# Side-chain edits in a minibinder for a gastropod AP-4 sigma subunit

The target was a gastropod protein annotated as AP-4 complex subunit sigma-1-like, and the binder was a helical design of 92 residues. Every structure and outcome here was computed, and none was measured in an assay.

Target sequence: MIKFFLIANRVGQLRVSRYFEKIDSLKRQHLESTIISHCLKRIDKQCTIFQLEDTVIIYRKYVNLYLIVGTTPDENELAVLELMHNFLETLDLYFKKVSELDIMFNLDRVYMILDEMLINGIVAQTTKDRILVPIQMFDSLE

Starting binder: SLSQAEFNNLFKELVQMAEREIKQYLRDNPDATREEAFEFAKKALDRLLKEHGRSPAEAERRLGLDMERTYESYMIKYMRIHEQEMAAAANN

A model of the two together, with the target as the first chain:
């Protein structure tokens, strides 16, 4: 099960935060700070998967961004990496090569894309074109 | 002084204005080097911020941006779009 999905920049600023389980706001702030700090300290040669308590952290660097997923230990880590890849490709299709500014200026669309892909921490859709149909339909109404 | 929301909206507007200038620059300068395009992008956004009484340092503080990385990402994105447009135009 996927517990949360985070995106942070190279200086540790959180851009996206999506939780699929309840968490206390103080615990959330401490958790986010701890995870982001660990991801930023790790070097390119280290494994992009590590465990904090009962949560497996899987992260990926993309330009100046860190995509960070927290899962239960029983989750298929390779499936999560594929999900993260599909998410990035979907963003690149929608924004014509996604940048940090695209995410900052279009957070609602980023959350819509993520919520088409994940329902209650379970993968619902991974096909880029099908993920974007509802978002593109919503864009046409504006 | 601007609220955070007002600053975010202003910054978004200035970035959009800079985007139009960068795109026009690349059309007017098809032989521009990566370094020349980077310097143009930096100067355009810096100028627009200054014209509105703002600065890159303020954007870094209020938005948690690395402005040097922001300029670089912008240049890369628009050079790639420009290259694709030039390749499409060369195709019969």
């Amino acid at each position: 099960m996927i517990k949360f999905f985070l995106i942070a920049n190279r200086v540790g600023q959180l851009r996206v935060s999506r939780y699929f389980e309840k968490i206390d706001s103080l615990k959330r702030q401490h958790l986010e700070s701890t995870i982001i700090s660990h991801c930023l300290k790790r070097i390119d040669k280290q494994c992009t998967i590590f465990q904090l308590e009962d949560t497996v952290i899987i992260y990926r660097k993309y330009v100046n961004l860190y995509l960070i997923v927290g899962t239960t230990p029983d989750e298929n880590e390779l499936a999560v990496l594929e999900l993260m890849h599909n998410f990035l490709e979907t963003l690149d299709l929608y924004f014509k090569k996604v940048s940090e500014l695209d995410i900052m200026f279009n957070l609602d669309r980023v959350y819509m894309i993520l919520d088409e892909m994940l329902i209650n921490g379970i993968v619902a859709q991974t096909t880029k074109d099908r993920i974007l149909v509802p978002i593109q339909m919503f864009d046409s109404l504006e | 002084s601007l609220s955070q929301a007002e600053f975010n909206n202003l910054f978004k507007e200035l970035v959009q204005m800079a985007e139009r200038e960068i795109k026009q620059y690349l059309r007017d300068n098809p032989d521009a080097t990566r370094e020349e395009a980077f310097e143009f992008a930096k100067k355009a956004l810096d100028r627009l911020l200054k014209e509105h009484g703002r600065s890159p340092a303020e954007a870094e503080r209020r938005l948690g941006l690395d402005m040097e990385r922001t300029y670089e990402s912008y240049m890369i994105k628009y050079m790639r779009i420009h290259e694709q447009e030039m390749a499409a135009a060369a195709n019969n």

The site centred on a target helix carrying nonpolar Leu101, Met104 and Phe105 beside acidic Glu100 and Asp102. Nearby target loops supplied Asn9, Arg10, Asn64, Lys96 and Lys97, and a strand supplied Arg15. Each trial edited the best design so far, called the reference, and was compared with it.

## Trial 1: histidine in place of Arg80

The variant with histidine in place of Arg80 was predicted to bind better than the starting design and became the reference. On the binder's fourth helix, arginine had held a positive charge against the target's Lys97. Histidine, usually neutral, kept the contact and probably relieved the repulsion.

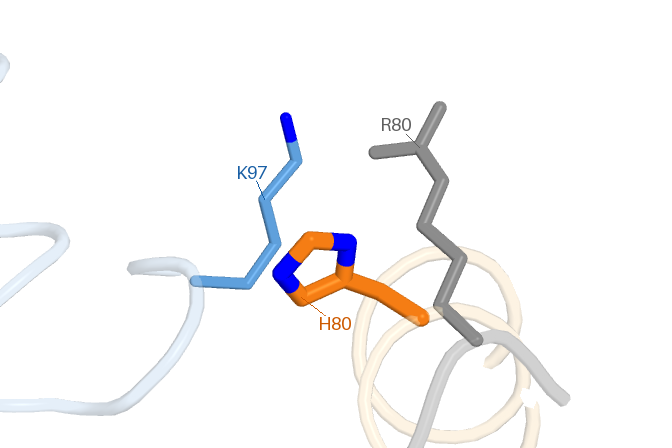
Histidine (orange) in place of Arg80 (gray), with the target's Lys97 (blue). In every panel, a dashed line is a polar contact in that particular model; the description keeps to bonds found in a majority of the models.

## Trial 2: threonine in place of Leu63

Threonine in place of Leu63 was expected to make binding far weaker. From the binder's third helix, leucine had rested against the target's Met104 while its backbone hydrogen-bonded to Arg15. The variant could not be placed reliably, perhaps because a small, polar, beta-branched residue suited neither the helix nor the methionine.

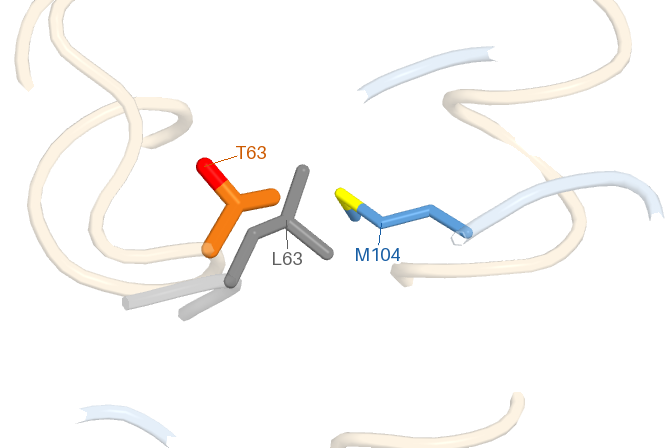
Threonine in place of Leu63, with the target's Met104.

## Trial 3: tryptophan in place of Ile81

In predicted binding, tryptophan in place of Ile81 made the design inferior to the reference. Isoleucine, on the fourth helix, had only grazed the target's Lys96, and the larger ring found no lasting partner. The contacts did not clearly explain the loss.

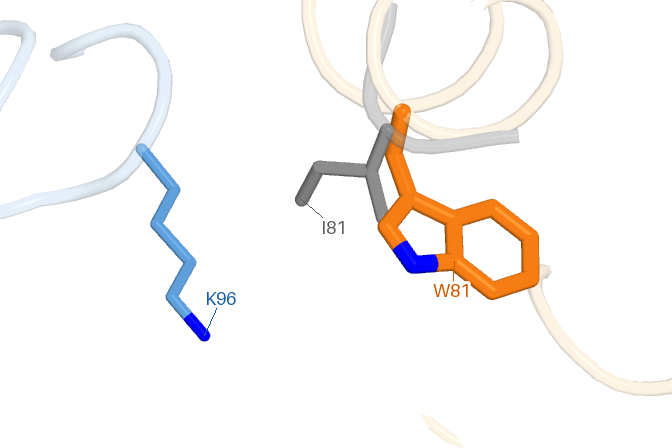
Tryptophan in place of Ile81, with the target's Lys96.

## Trial 4: lysine in place of Leu65

Lysine in place of Leu65 was predicted to weaken binding greatly. Leucine, in the loop before the binder's fourth helix, had lain against the target's Met104. No dependable binding arrangement emerged with lysine, plausibly because a charge is costly to bury against a nonpolar surface.

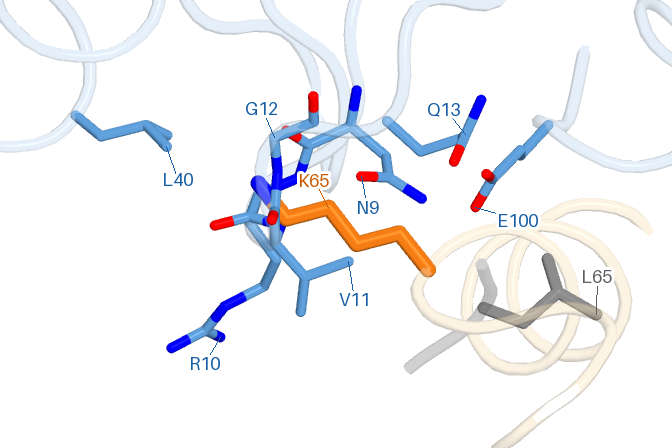
Lysine in place of Leu65, laid onto the earlier design's pose, with target residues including Asn9, Arg10, Val11 and Glu100.

## Trial 5: leucine in place of Tyr74

With leucine in place of Tyr74, the design was predicted to bind better, and the edit was kept. Both residues reached from the fourth helix to the target's Leu101, so the smaller, wholly nonpolar one may have fitted more easily. The binder's Ile76 also gained contact with the target's Lys97, although binder Glu19 came near the like charge of target Asp102.

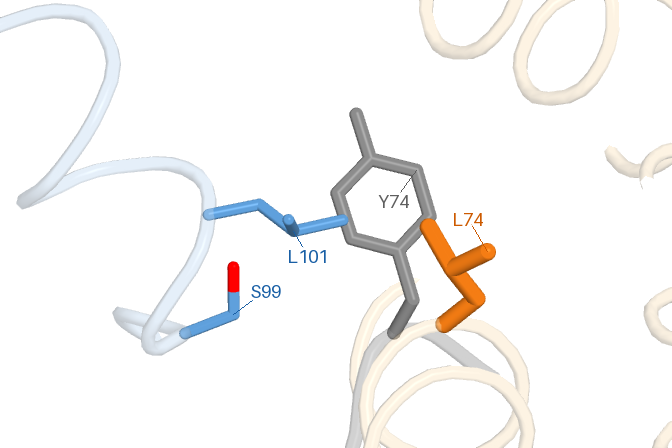
Leucine in place of Tyr74, with the target's Ser99 and Leu101.

## Trial 6: valine in place of Leu63

Putting valine in place of Leu63 was expected to leave binding much weaker. Valine preserved the contacts with the target's Met104 and Arg15, but the binder's Val15 lost touch with the target's Leu101. Valine shares threonine's branching without its polarity, which suggested that shape mattered here.

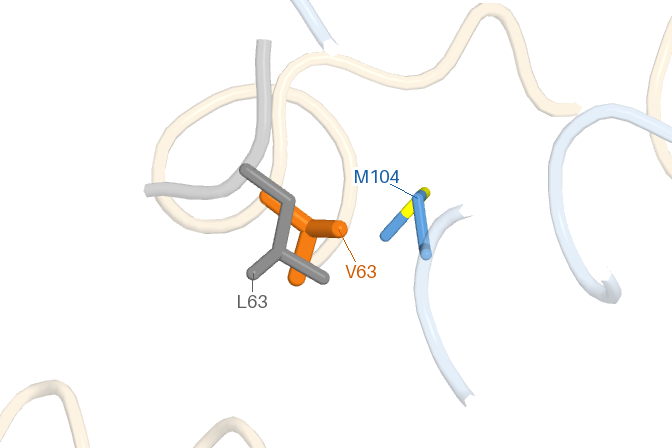
Valine in place of Leu63, with the target's Met104.

## Trial 7: asparagine in place of Ser73

Asparagine in place of Ser73 left the design far inferior to the reference in computed binding. Serine, on the fourth helix, had just brushed the target's Val63 and Ser99. The variant's position on the target was uncertain, and those faint contacts did not explain so large a loss.

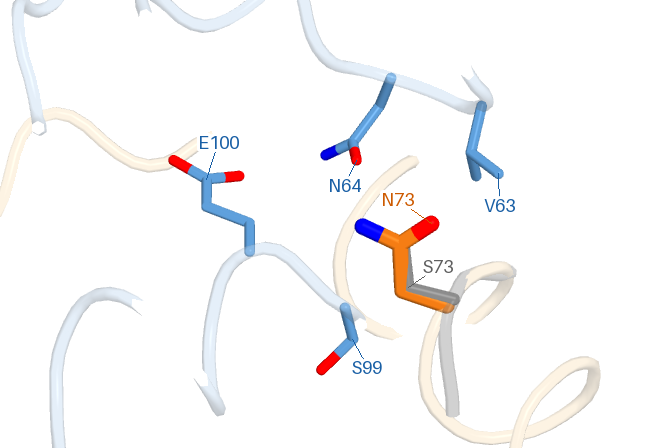
Asparagine in place of Ser73, laid onto the earlier design's pose, with the target's Val63, Asn64, Ser99 and Glu100.

## Trial 8: phenylalanine in place of Asn8

Phenylalanine in place of Asn8 was predicted to strengthen binding and was carried forward. Asparagine, on the binder's first helix, had made no consistent contact. The ring reached the target's Met104 and Phe105, probably shielding more of that nonpolar patch from water.

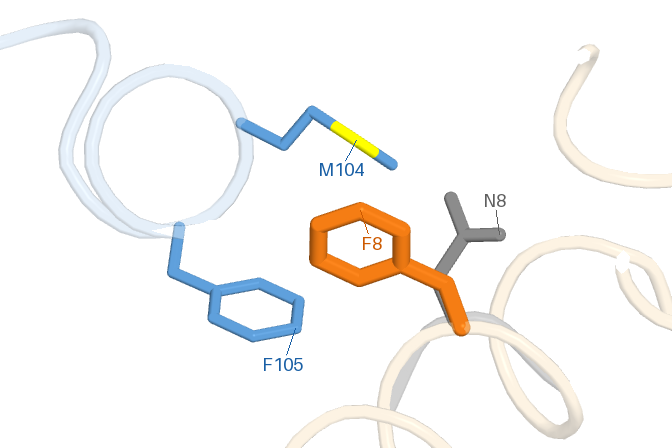
Phenylalanine in place of Asn8, with the target's Met104 and Phe105.

## Trial 9: tyrosine in place of Leu63

Next to the reference, the variant with tyrosine in place of Leu63 was predicted to bind far worse. It gave no trustworthy pose to inspect. Either the ring's bulk or its hydroxyl could have been unwelcome where leucine had met the target's Met104.

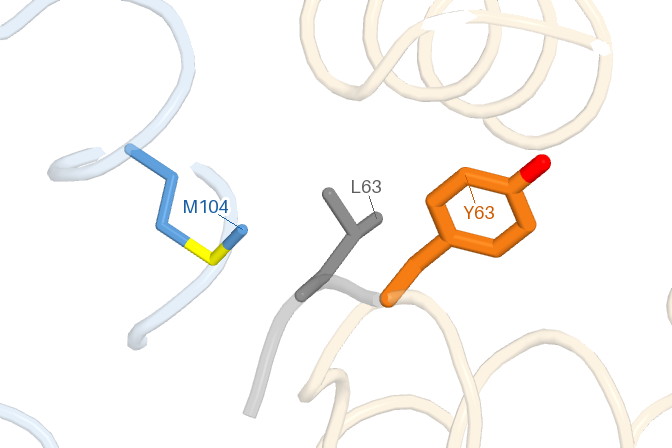
Tyrosine in place of Leu63, laid onto the earlier design's pose, with the target's Met104.

## Trial 10: tyrosines in place of His52 and His80

Tyrosines in place of His52 and His80 were expected to make little difference to binding, and neither was kept. Position 52, on the second helix, had no regular target contact before or after. Tyr80 still touched the target's Lys97 and added Lys96, without evident benefit to the pair of edits.

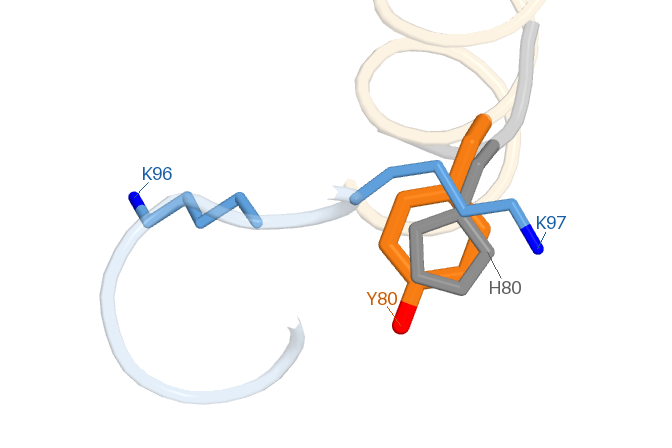
Tyrosine in place of His80, with the target's Lys96 and Lys97.

## Trial 11: tyrosine in place of Phe11

In modelled binding, tyrosine in place of Phe11 put the design below the reference. From the first helix, phenylalanine had covered the target's Leu101 and Phe105. Tyrosine retained only Phe105, and the binder's Leu65 parted from the target's Glu100. The hydroxyl probably sat poorly in these nonpolar surroundings.

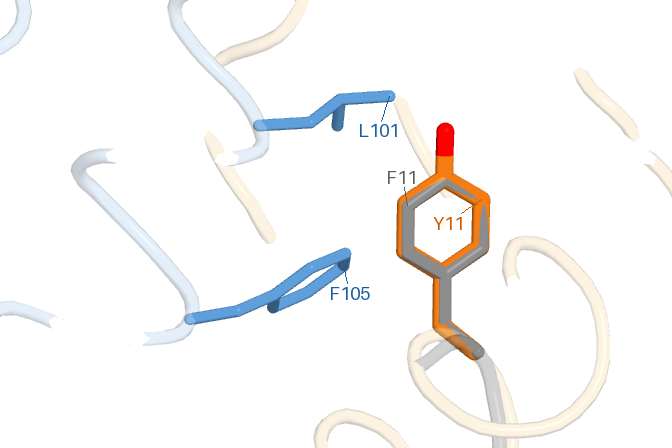
Tyrosine in place of Phe11, with the target's Leu101 and Phe105.

## Trial 12: tryptophan in place of Leu65

Tryptophan in place of Leu65 was predicted to weaken binding sharply. Leucine had nestled among the target's Glu100, Leu101 and Met104, whereas tryptophan met Met104 and Phe105 in a shifted pose. Some new contacts formed, but binder Phe8, Val15 and Leu63 lost their respective holds on target Met104, Leu101 and Arg15. The ring was probably too large for the original arrangement.

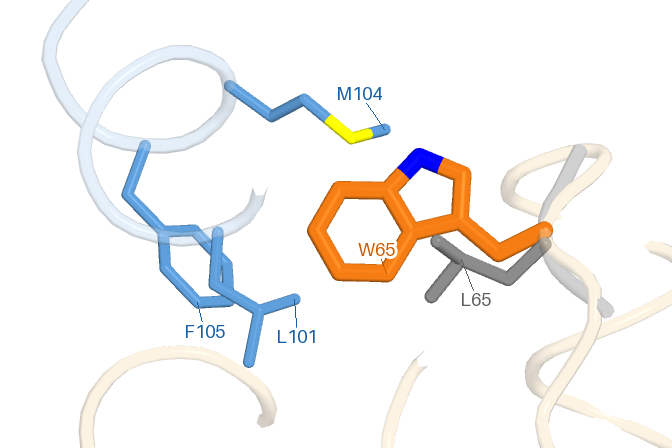
Tryptophan in place of Leu65, with the old binder laid onto the new pose beside the target's Leu101, Met104 and Phe105.

## Trial 13: aspartates in place of Arg69 and Ser73

The variant with aspartates in place of Arg69 and Ser73 was predicted to bind better and became the reference. On the fourth helix, Arg69 had faced the target's likewise positive Arg10. Asp69 formed a salt bridge there and a backbone hydrogen bond with the target's Asn64. Asp73 also hydrogen-bonded to Asn64 and touched the target's Ser99, though it lay near acidic Glu100.

Binder Asp66 and Glu72 joined in, engaging target Arg10 and Asn64 respectively. Better charge matching probably helped, but neither edit could be credited alone. Why position 73 accepted aspartate here when asparagine had fared so poorly remained unclear.

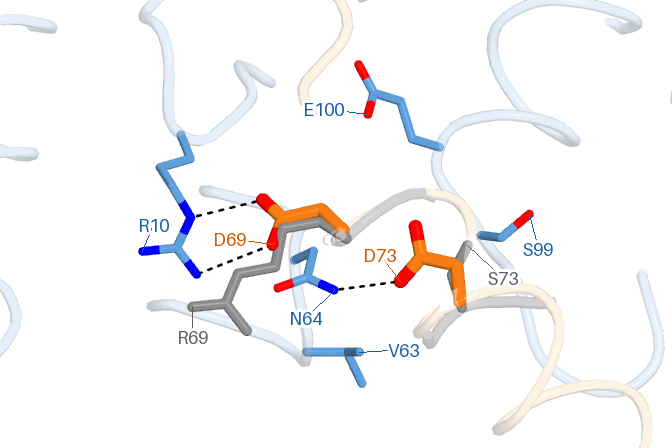
Aspartates in place of Arg69 and Ser73, with the target's Arg10, Val63, Asn64, Ser99 and Glu100.

## Trial 14: asparagine in place of Asp69

Asparagine in place of Asp69 was expected to leave binding about the same, so aspartate stayed. Contacts with the target's Asn64 survived, while the salt bridges from binder positions 66 and 69 to Arg10 disappeared. Those bridges therefore seemed dispensable, and removing arginine may have mattered more than adding an acid.

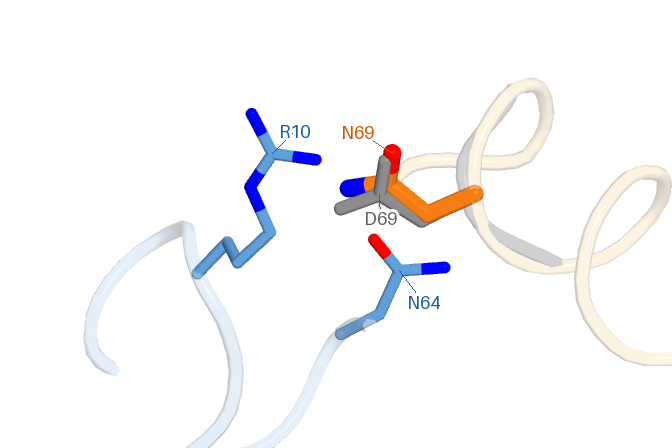
Asparagine in place of Asp69, with the target's Arg10 and Asn64.

## Trial 15: phenylalanine in place of Leu63

Phenylalanine in place of Leu63 left predicted binding on par with the reference and was not adopted. It maintained the packing against the target's Met104 and the backbone bond to Arg15. This pointed to tyrosine's hydroxyl as the earlier problem, although the reference had changed in between.

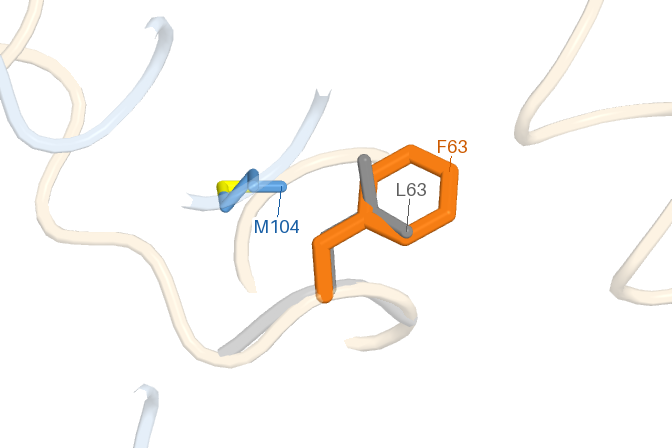
Phenylalanine in place of Leu63, with the target's Met104.

## Trial 16: leucine in place of Lys77

Leucine in place of Lys77 was predicted to weaken binding severely. From the fourth helix, lysine had formed a salt bridge with the target's Asp102, hydrogen-bonded to the Phe95 backbone and lain along Lys97. Leucine merely skimmed Lys96 and Lys97, and binder Phe11 and Val15 lost contact with target Leu101. Lysine's charged tip apparently helped seat the wider interface.

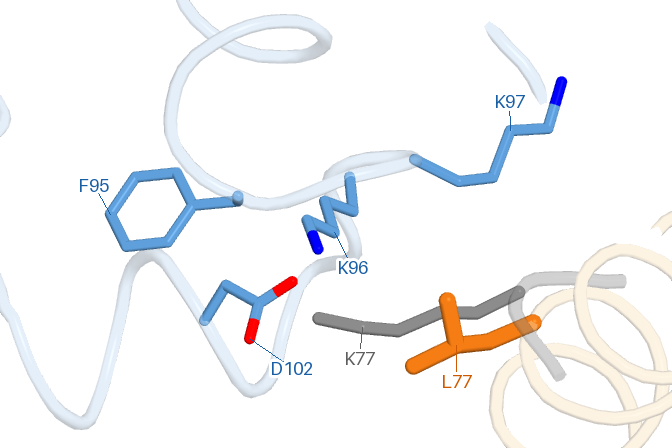
Leucine in place of Lys77, with the target's Phe95, Lys96, Lys97 and Asp102.

## Trial 17: serine in place of Asp66, arginine in place of Met86

With serine in place of Asp66 and arginine in place of Met86, the design was predicted to bind about equally well, and neither edit was retained. In the binder's loop, Ser66 traded a salt bridge with the target's Arg10 for glancing contact with Arg10 and Val11, again suggesting that the bridge was optional. Position 86, on the fourth helix, had no persistent target partner either way.

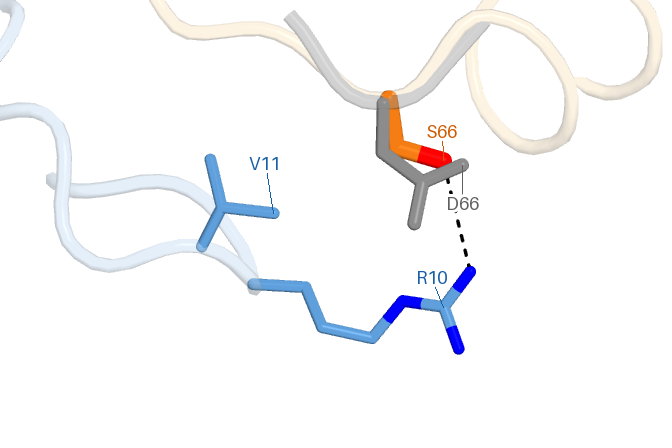
Serine in place of Asp66, with the target's Arg10 and Val11.

## Trial 18: glutamine in place of His80

Glutamine in place of His80 was expected to make binding little different, and histidine remained. Glutamine also lay against the target's Lys97, consistent with this position accepting various uncharged side chains.

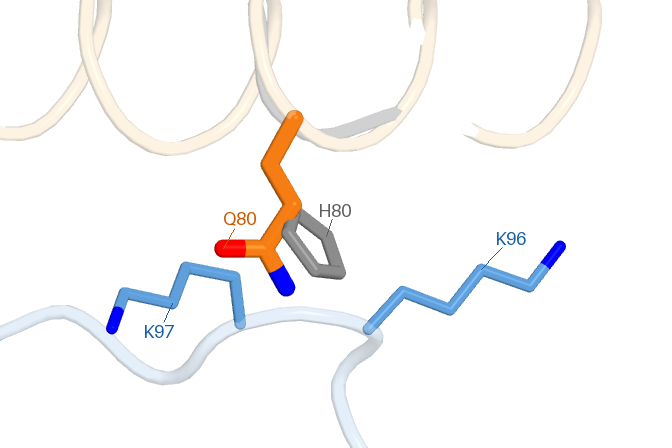
Glutamine in place of His80, with the target's Lys96 and Lys97.

## The best design and what the target favored

The best design was the trial 13 variant, carrying Phe8, Asp69, Asp73, Leu74 and His80. It was predicted to bind far better than the starting design, with a confidently modelled interface.

Final binder: SLSQAEFFNLFKELVQMAEREIKQYLRDNPDATREEAFEFAKKALDRLLKEHGRSPAEAERRLGLDMEDTYEDLMIKYMHIHEQEMAAAANN

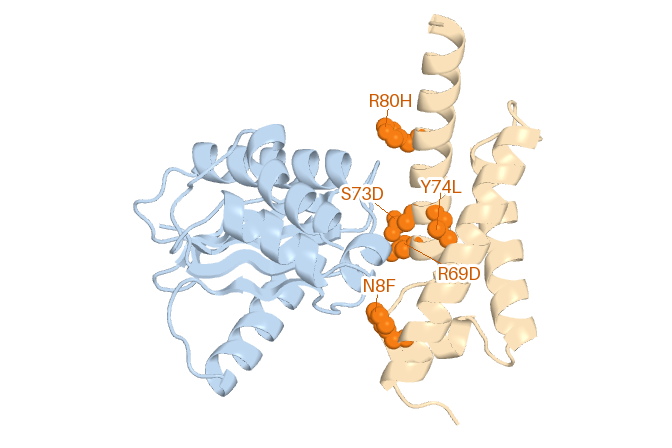
The whole final complex, with the target pale blue, the binder pale orange and side chains that differ from the start as orange spheres.

The predictions favored nonpolar cover over the target's Leu101, Met104 and Phe105, supplied by binder Phe8, Phe11, Val15, Leu63, Leu65 and Leu74. Position 63 accepted leucine or phenylalanine, both nonpolar and unbranched at the beta carbon. Beside this patch, they favored keeping binder Lys77 to engage the target's Asp102 and Phe95 backbone.

At the edges, they favored an uncharged residue at binder position 80 opposite target Lys97, and aspartate or asparagine at 69, together with Asp73, near target Arg10 and Asn64. They disfavored arginine facing those basic residues, tyrosine at 11 or 63, beta branching at 63, lysine or tryptophan at 65, a lone change to asparagine at 73, leucine at 77 and tryptophan at 81.